Target, a PhoU domain-containing protein: MREKTVSDESIDGLVTLTERTVNLINQLSMPLVEVSLVIQKHMNQLMETLNQHLEATGETVPERVQNPWPLDKALVESNNSFALDKVMDIIDHQRMDILDTLIRVTLIEINATVIDAILALRQWEHLARSQLASATGPGQLFSPLSIPEDW

Starting design, a 91-residue minibinder: MSEEEARELFEFAKEFLKFLLNHGFSIEKIVKIGSLLMLVFAKELGLEEYVEFLESFNGNITLEEFREGFKKYFGEYEEFLEFLDELEENQ

Here is the predicted structure of the unmutated complex.
């Protein structure tokens, strides 16, 4: 595993990943459930790679890398739903494949370290988990992921 | 309804609920979300009897009720039932 060095190239790459992911999710109006699974697929692959390295070297990593981030109980609020008269296409595997490919290709293009990739995806994972925790109806599960303006 | 469509939707549900389990959601929350997913899928597939079953619990279905209901209506989908057995072991 290549050690991370702080550089303008590394920071620019992570910004590129975020911008591309935000734009695609918004453009495709990707539902919360679909984004959750795509992010989880990538996280699982990255964590497998990291864990193999840690087992081989005996090293440890910060908790924020190793584990999903704690949810804020005080601020979990269900505030948005689409009308349930038309639920979007139940599952669009092509849409999920497009996001999956974008993330994989971008991570390779920016030469992200495993740790940087994990931390970047932990942000998305945390956003999705927060919205799932507040979901009380079926419309919320299939509503587009809500991305904060200052993301 | 297409048997392949139902299998695809149930596999999606299994994968999603497994994601919730791995992220420390309570069994109660996992079952609630699972019932919401199944309600949406049942409506899309036109499975009126299953829709009526799920709605009868008014959002308060237990794991056992969820498992027995799914088994009654879709007992041939063994992979999802096996997952529900795994959930029971984590209670």
């Amino acid at each position: 595993m290549r050690e991370k060095t702080v550089s303008d190239e590394s920071i620019d790459g992570l910004v590129t990943l975020t911008e591309r992911t935000v734009n695609l999710i918004n453009q495709l109006s990707m539902p919360l459930v679909e984004v959750s699974l795509v992010i989880q697929k990538h996280m699982n692959q990255l964590m497998e790679t990291l864990n193999q390295h840690l087992e081989a070297t005996g090293e440890t990593v910060p908790e924020r890398v190793q584990n999903p981030w704690p949810l804020d109980k005080a601020l979990v609020e269900s505030n948005n739903s689409f009308a349930l008269d038309k639920v979007m296409d139940i599952i669009d595997h092509q849409r999920m494949d497009i996001l999956d490919t974008l993330i994989r290709v971008t991570l390779i293009e920016i030469n992200a370290t495993v740790i940087d990739a994990i931390l970047a995806l932990r942000q998305w994972e945390h956003l999705a988990r927060s919205q799932l925790a507040s979901a009380t109806g079926p419309g919320q599960l299939f509503s587009p992921l809500s991305i904060p303006e200052d993301w | 309804m297409s048997e392949e469509e139902a299998r695809e939707l149930f596999e999606f549900a299994k994968e999603f609920l497994k994601f919730l389990l791995n992220h420390g959601f309570s069994i109660e929350k996992i079952v609630k979300i699972g019932s919401l997913l199944m309600l949406v899928f049942a409506k899309e597939l036109g499975l009126e009897e299953y829709v009526e079953f799920l709605e009868s619990f008014n959002g308060n279905i237990t794991l056992e009720e969820f498992r027995e209901g799914f088994k009654k209506y879709f007992g041939e989908y063994e992979e999802f039932l096996e997952f529900l057995d795994e959930l029971e072991e984590n209670q």

The binder's first two helices and their connecting loop lie against a largely helical site. The target offers nonpolar side chains, including Val33, Leu37, Ile90, Ile91, Leu132, Leu141 and Phe142, alongside polar Gln40, His93 and Arg129. All structures and binding outcomes here are computational predictions, and none has been measured. Each mutant is compared with the template, the best design so far.

## Mutant 1: E8L

E8L, in helix 1, reduces predicted binding. The binder's Glu8 hydrogen-bonds to the target's His93, whereas leucine cannot and finds no lasting partner. Binder Glu15 also loses its packing on target Leu37. Position 8 appears to suit a polar side chain.

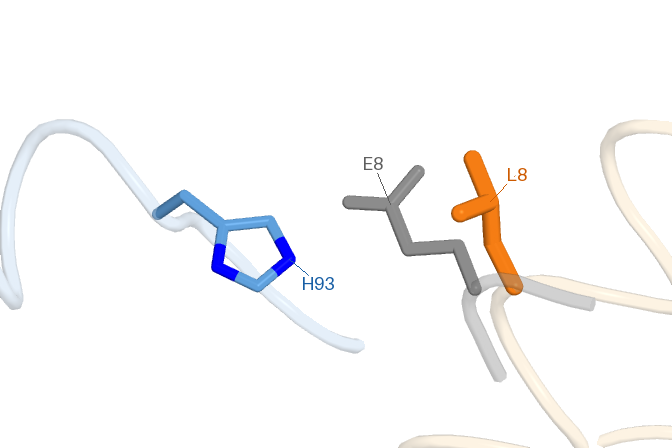
E8L near the target's His93, with the old side chain gray, the new one orange and target residues blue. The close-ups each come from a single predicted structure, whose polar contacts are dashed; only those that persist from model to model count as bonds in the text.

## Mutant 2: F16H and E44P

Together, F16H and E44P are predicted to be severely damaging, leaving no reliable bound arrangement. In the template, Phe16 rests against the target's Val33, Leu37 and Leu132, and Glu44 against its Ile90. Histidine brings polarity to a greasy patch, while proline may distort helix 2. Either could be responsible.

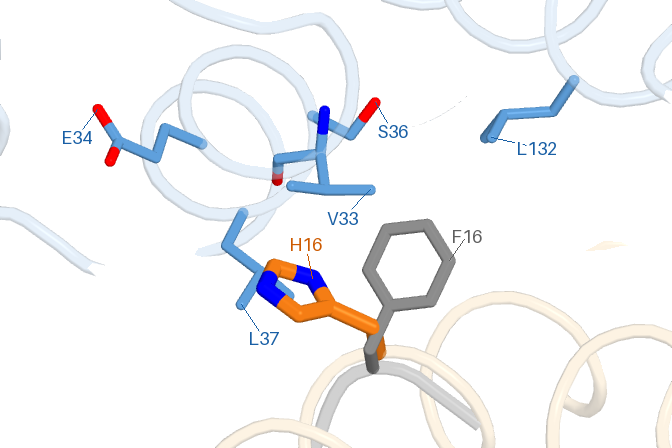
F16H overlaid on the template's pose, near target Val33, Leu37 and Leu132.

## Mutant 3: F25E

With F25E, predicted binding falls sharply, and the binder cannot be placed with confidence. Phe25, in the binder's loop, covers the target's Leu132 and Ala133. Glutamate probably fails because it replaces a broad nonpolar face with a charge that is costly to bury.

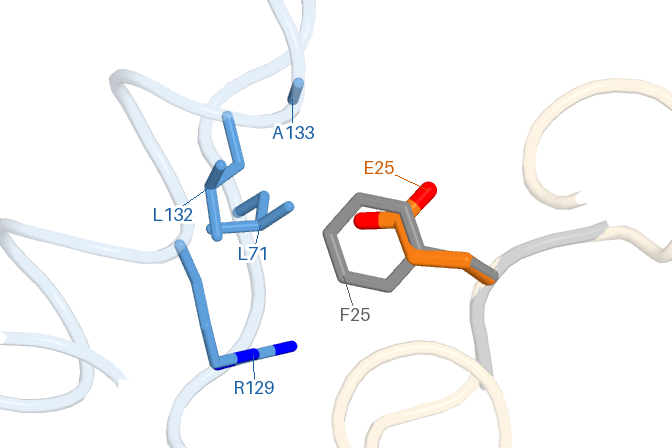
F25E overlaid on the template's pose, near target Arg129, Leu132 and Ala133.

## Mutant 4: K29P

K29P greatly reduces predicted binding, and no convincing complex emerges. Lys29, early in binder helix 2, hydrogen-bonds to the backbone of target Ala133 and Ala135. Proline cannot donate these bonds, and its ring may also strain the helix.

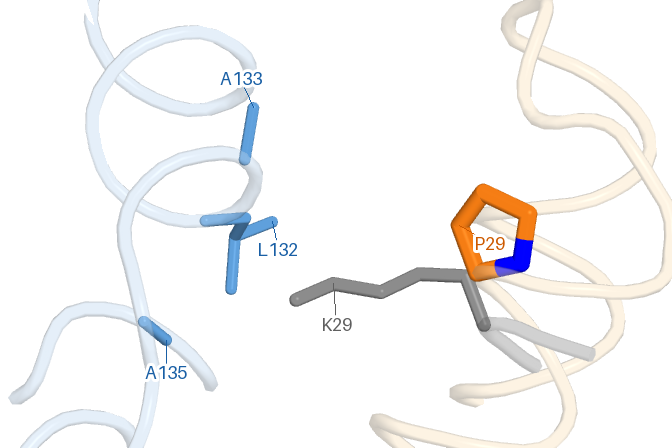
K29P beside target Leu132, Ala133 and Ala135.

## Mutant 5: F19S and L36Y

Predicted binding improves with F19S and L36Y. In helix 1, Ser19 gives up phenylalanine's contacts with target Ser36, Leu37 and Leu132, but stays against Gln40 and hydrogen-bonds to it. In helix 2, Tyr36 keeps leucine's packing on target Gly137, Pro138 and Leu141, and adds packing and a hydrogen bond to the backbone of Thr136.

Nearby, binder His23 gains hydrogen bonds to target Glu125 and Arg129, while Lys29 loses its bond to Ala135. Both new side chains bring a hydroxyl to a polar partner, though their contributions cannot be separated. This mutant becomes the template.

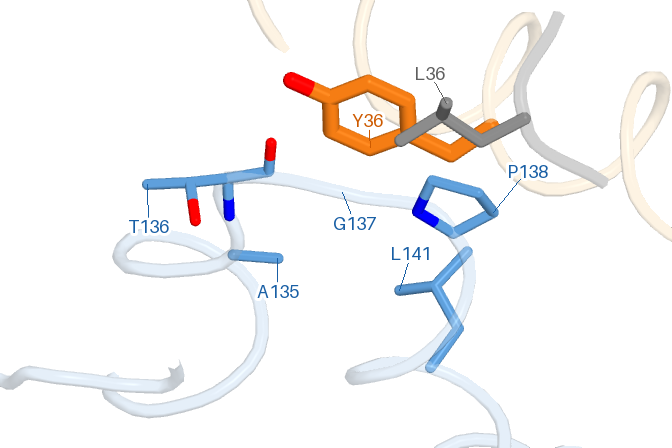
L36Y beside target Thr136, Gly137, Pro138 and Leu141.

## Mutant 6: E15N and F16P

Combining E15N with F16P is predicted to be highly damaging, with no dependable binding geometry. The template's Glu15 leans on target Leu37, and its Phe16 on Val33 and Leu132. Asparagine shortens the first side chain; proline removes the aromatic ring and likely kinks helix 1.

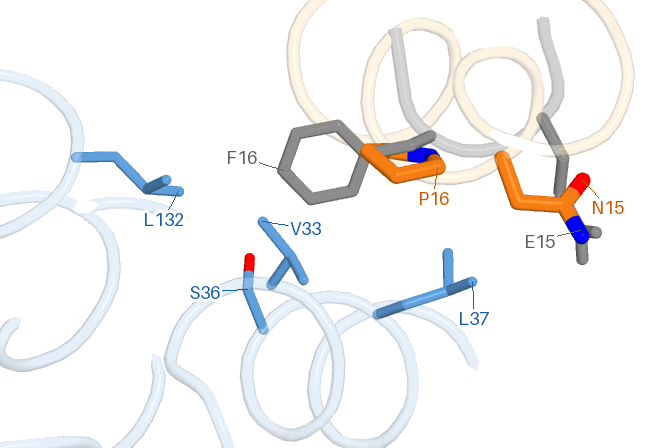
E15N and F16P overlaid on the template's pose, near target Val33, Leu37 and Leu132.

## Mutant 7: E15I and F16E

E15I with F16E also reduces predicted binding steeply, leaving the binder's placement uncertain. Isoleucine could plausibly sit against target Leu37, so suspicion falls on the charge introduced beside Val33 and Leu132, although neither edit is tested alone.

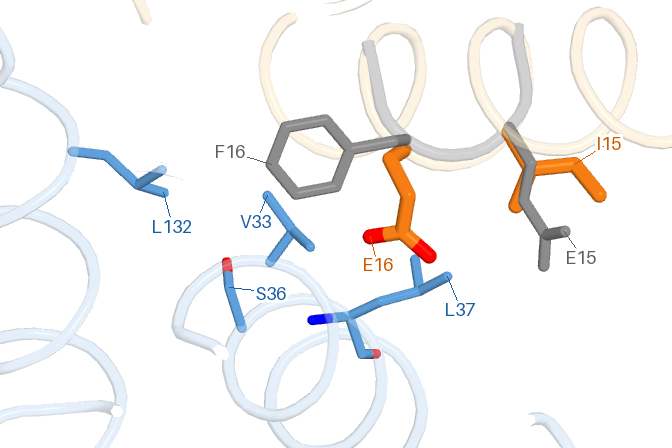
E15I and F16E overlaid on the template's pose, near target Val33, Leu37 and Leu132.

## Mutant 8: K29R and I33D

For K29R plus I33D, predicted binding is much reduced, and the binder shifts. Originally, Lys29 bonds to the backbone of target Ala133, and Ile33 nestles against Leu132 and Leu141. Now Arg29 bonds to target Thr101 and Asp33 meets Ile98, while helix 1 loses packing on Leu37 and Gln40. Aspartate's poor match to two leucines may drive the move.

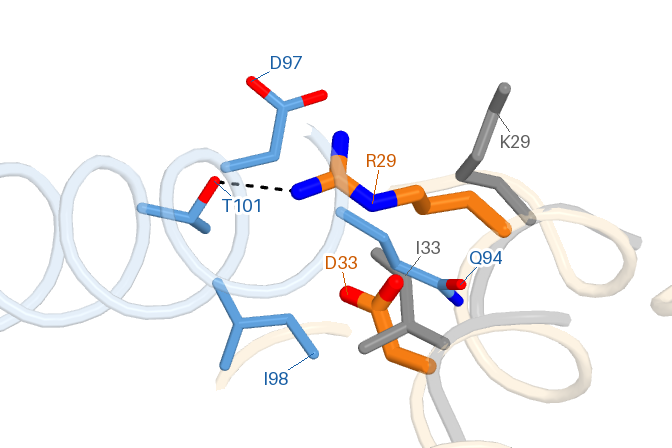
K29R and I33D in the mutant's pose, near target Asp97, Ile98 and Thr101.

## Mutant 9: F41W

F41W, in helix 2, is predicted to be very damaging. Phe41 sits against the target's Phe142, but Trp41 only grazes Ile91. The binder moves, bringing its Val40 onto target Met88 and pulling its Ile33 off Leu132. The larger ring probably does not fit.

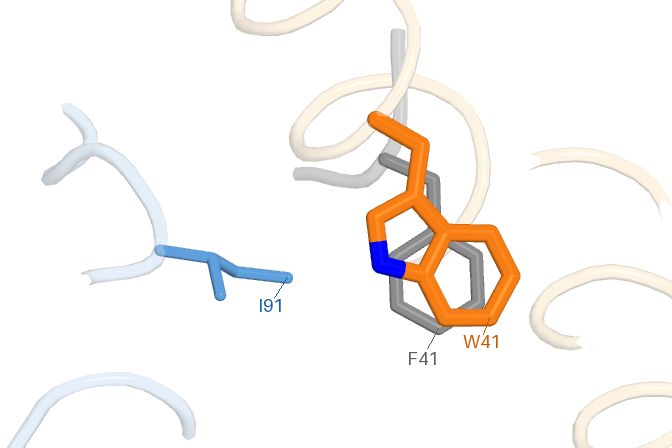
F41W in the mutant's pose, near target Ile91.

## Mutant 10: E5R

E5R, early in helix 1, is predicted to be advantageous. Glu5 has no regular partner, and Arg5 just brushes the target's Ile90 and Ile91. Binder Glu8 regains its bond to His93 and Leu9 settles on Ile91, although Ser19 loses its bond to Gln40. Arginine's own contacts explain little, so it may help by seating this end of the helix. The template now includes E5R.

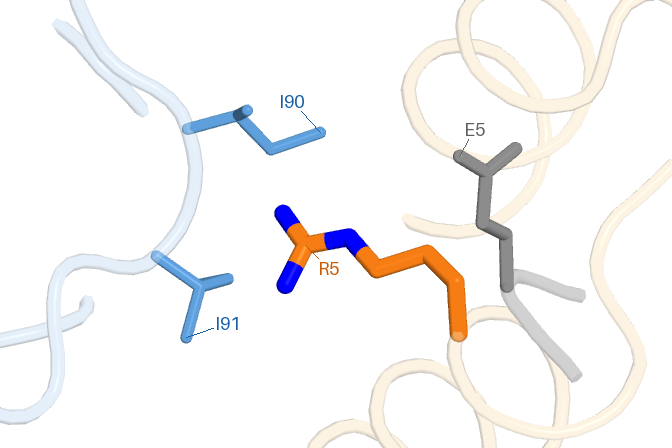
E5R near target Ile90 and Ile91.

## Mutant 11: V40L and F41R

V40L and F41R together cause a large drop in predicted binding, and no credible pose remains. The template's Val40 contacts target Ile90, Pro138 and Phe142, and its Phe41 contacts Ile90, Ile91 and Phe142. Leucine may crowd this nonpolar cluster, while arginine would bring a charge into it.

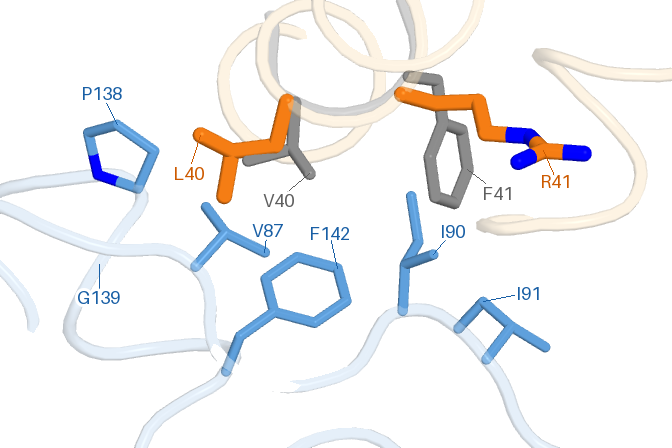
V40L and F41R overlaid on the template's pose, near target Ile90, Ile91, Pro138 and Phe142.

## Mutant 12: F16Y and I33V

The pair F16Y and I33V is predicted to be strongly damaging, with no well-defined complex. Tyrosine adds a hydroxyl where Phe16 meets target Val33 and Leu132, and valine removes a carbon where Ile33 meets Leu132 and Leu141. That such conservative edits fare so badly suggests a close fit at one or both positions.

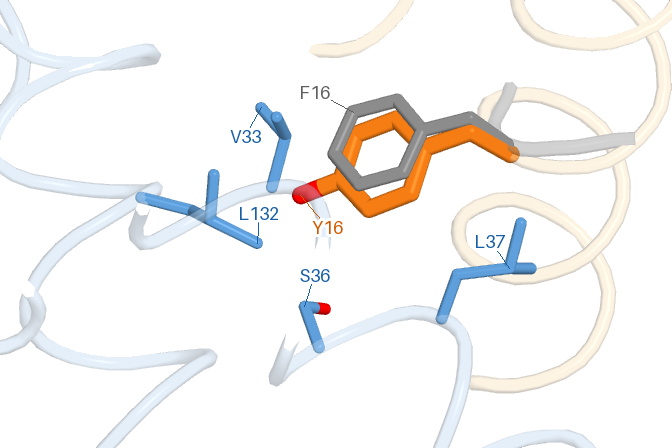
F16Y overlaid on the template's pose, near target Val33, Leu37 and Leu132.

## Mutant 13: H23Q

H23Q, at the end of helix 1, improves predicted binding. Like histidine, Gln23 lies against the target's Gln40 and bonds through its backbone to Arg129, but it trades packing on Pro68 for packing on Arg129. Binder Phe25 loses contact with Leu132, and Lys29 loosens from Ala133. A flexible amide may suit these polar neighbors, though the contacts do not clearly explain the gain. H23Q is carried forward.

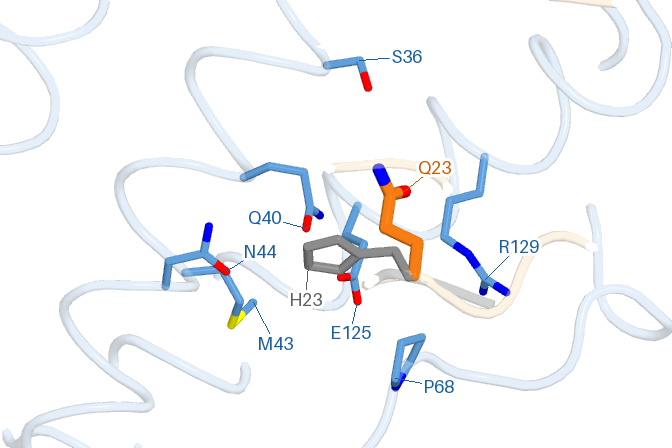
H23Q among target Gln40, Pro68, Glu125 and Arg129.

## Mutant 14: K29W and L39F

K29W with L39F leaves predicted binding essentially unchanged. Lys29 hardly reaches target Ala133, whereas Trp29 rests on it and bonds to the backbone of Leu132. Phe39 keeps leucine's contact with target Pro138 and adds Phe82 and Leu84. Binder Lys32 and Tyr36 gain bonds to target Asn80, but Ile33 leaves Leu132, perhaps offsetting the additions. Neither edit is kept.

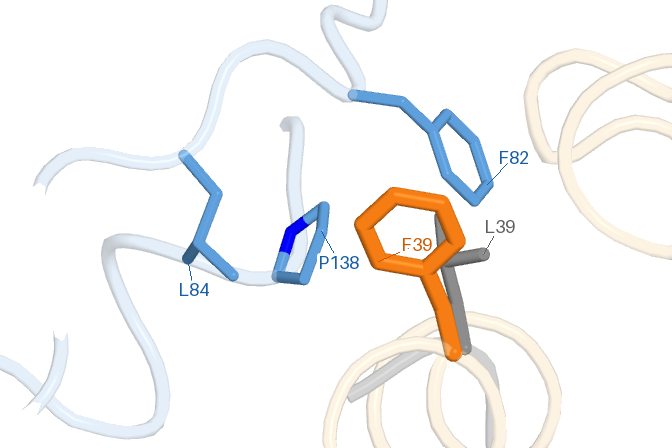
L39F beside target Phe82, Leu84 and Pro138.

## Mutant 15: L39M

L39M is predicted to be tolerated, with no real gain. Methionine touches the target's Pro138 just as leucine does, suggesting that this helix 2 position accepts varied nonpolar shapes. The template keeps Leu39.

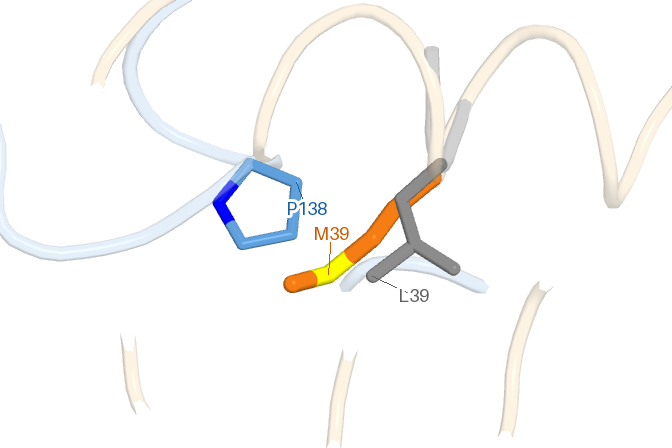
L39M beside target Pro138.

## What the target wants

The best design carries E5R, F19S, H23Q and L36Y, and its predicted binding is far better than the starting design's, with a confidently modelled interface.

Final sequence: MSEERARELFEFAKEFLKSLLNQGFSIEKIVKIGSYLMLVFAKELGLEEYVEFLESFNGNITLEEFREGFKKYFGEYEEFLEFLDELEENQ

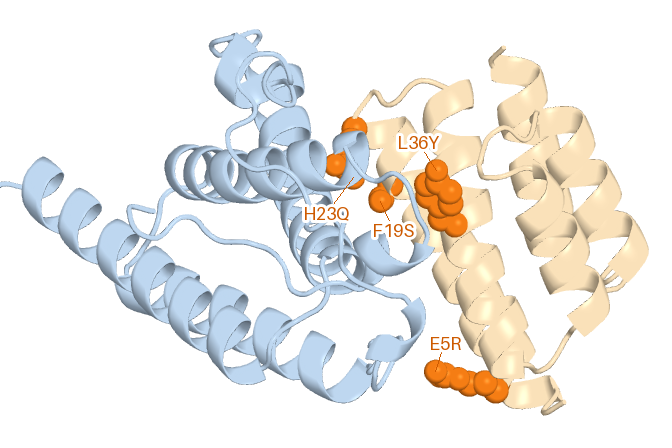
The final complex, with the target pale blue, the binder pale orange and changed side chains as orange spheres.

The predictions favor a closely fitted nonpolar core. Binder Phe12 and Phe16 cover target Val33, Phe25 meets Ala133 and Arg129, Ile33 lies between Leu132 and Leu141, and Val40 and Phe41 engage Ile90 and Phe142. Single edits support keeping Phe25 and Phe41; the case for Phe16, Ile33 and Val40 rests on paired edits.

Around this core, they favor polar groups: Arg5, which in the final model bonds to the backbone of target Ile90, Glu8 at His93, and Gln23 at Gln40 and Arg129. Small Ser19 by target Gln40 and aromatic Tyr36 reaching Thr136 are favored as a pair. Position 39 accepts several nonpolar residues, and position 29 tolerates tryptophan alongside Phe39.

The predictions argue against charges in the core, proline in the contacting helices, a larger ring at position 41 and leucine at position 8.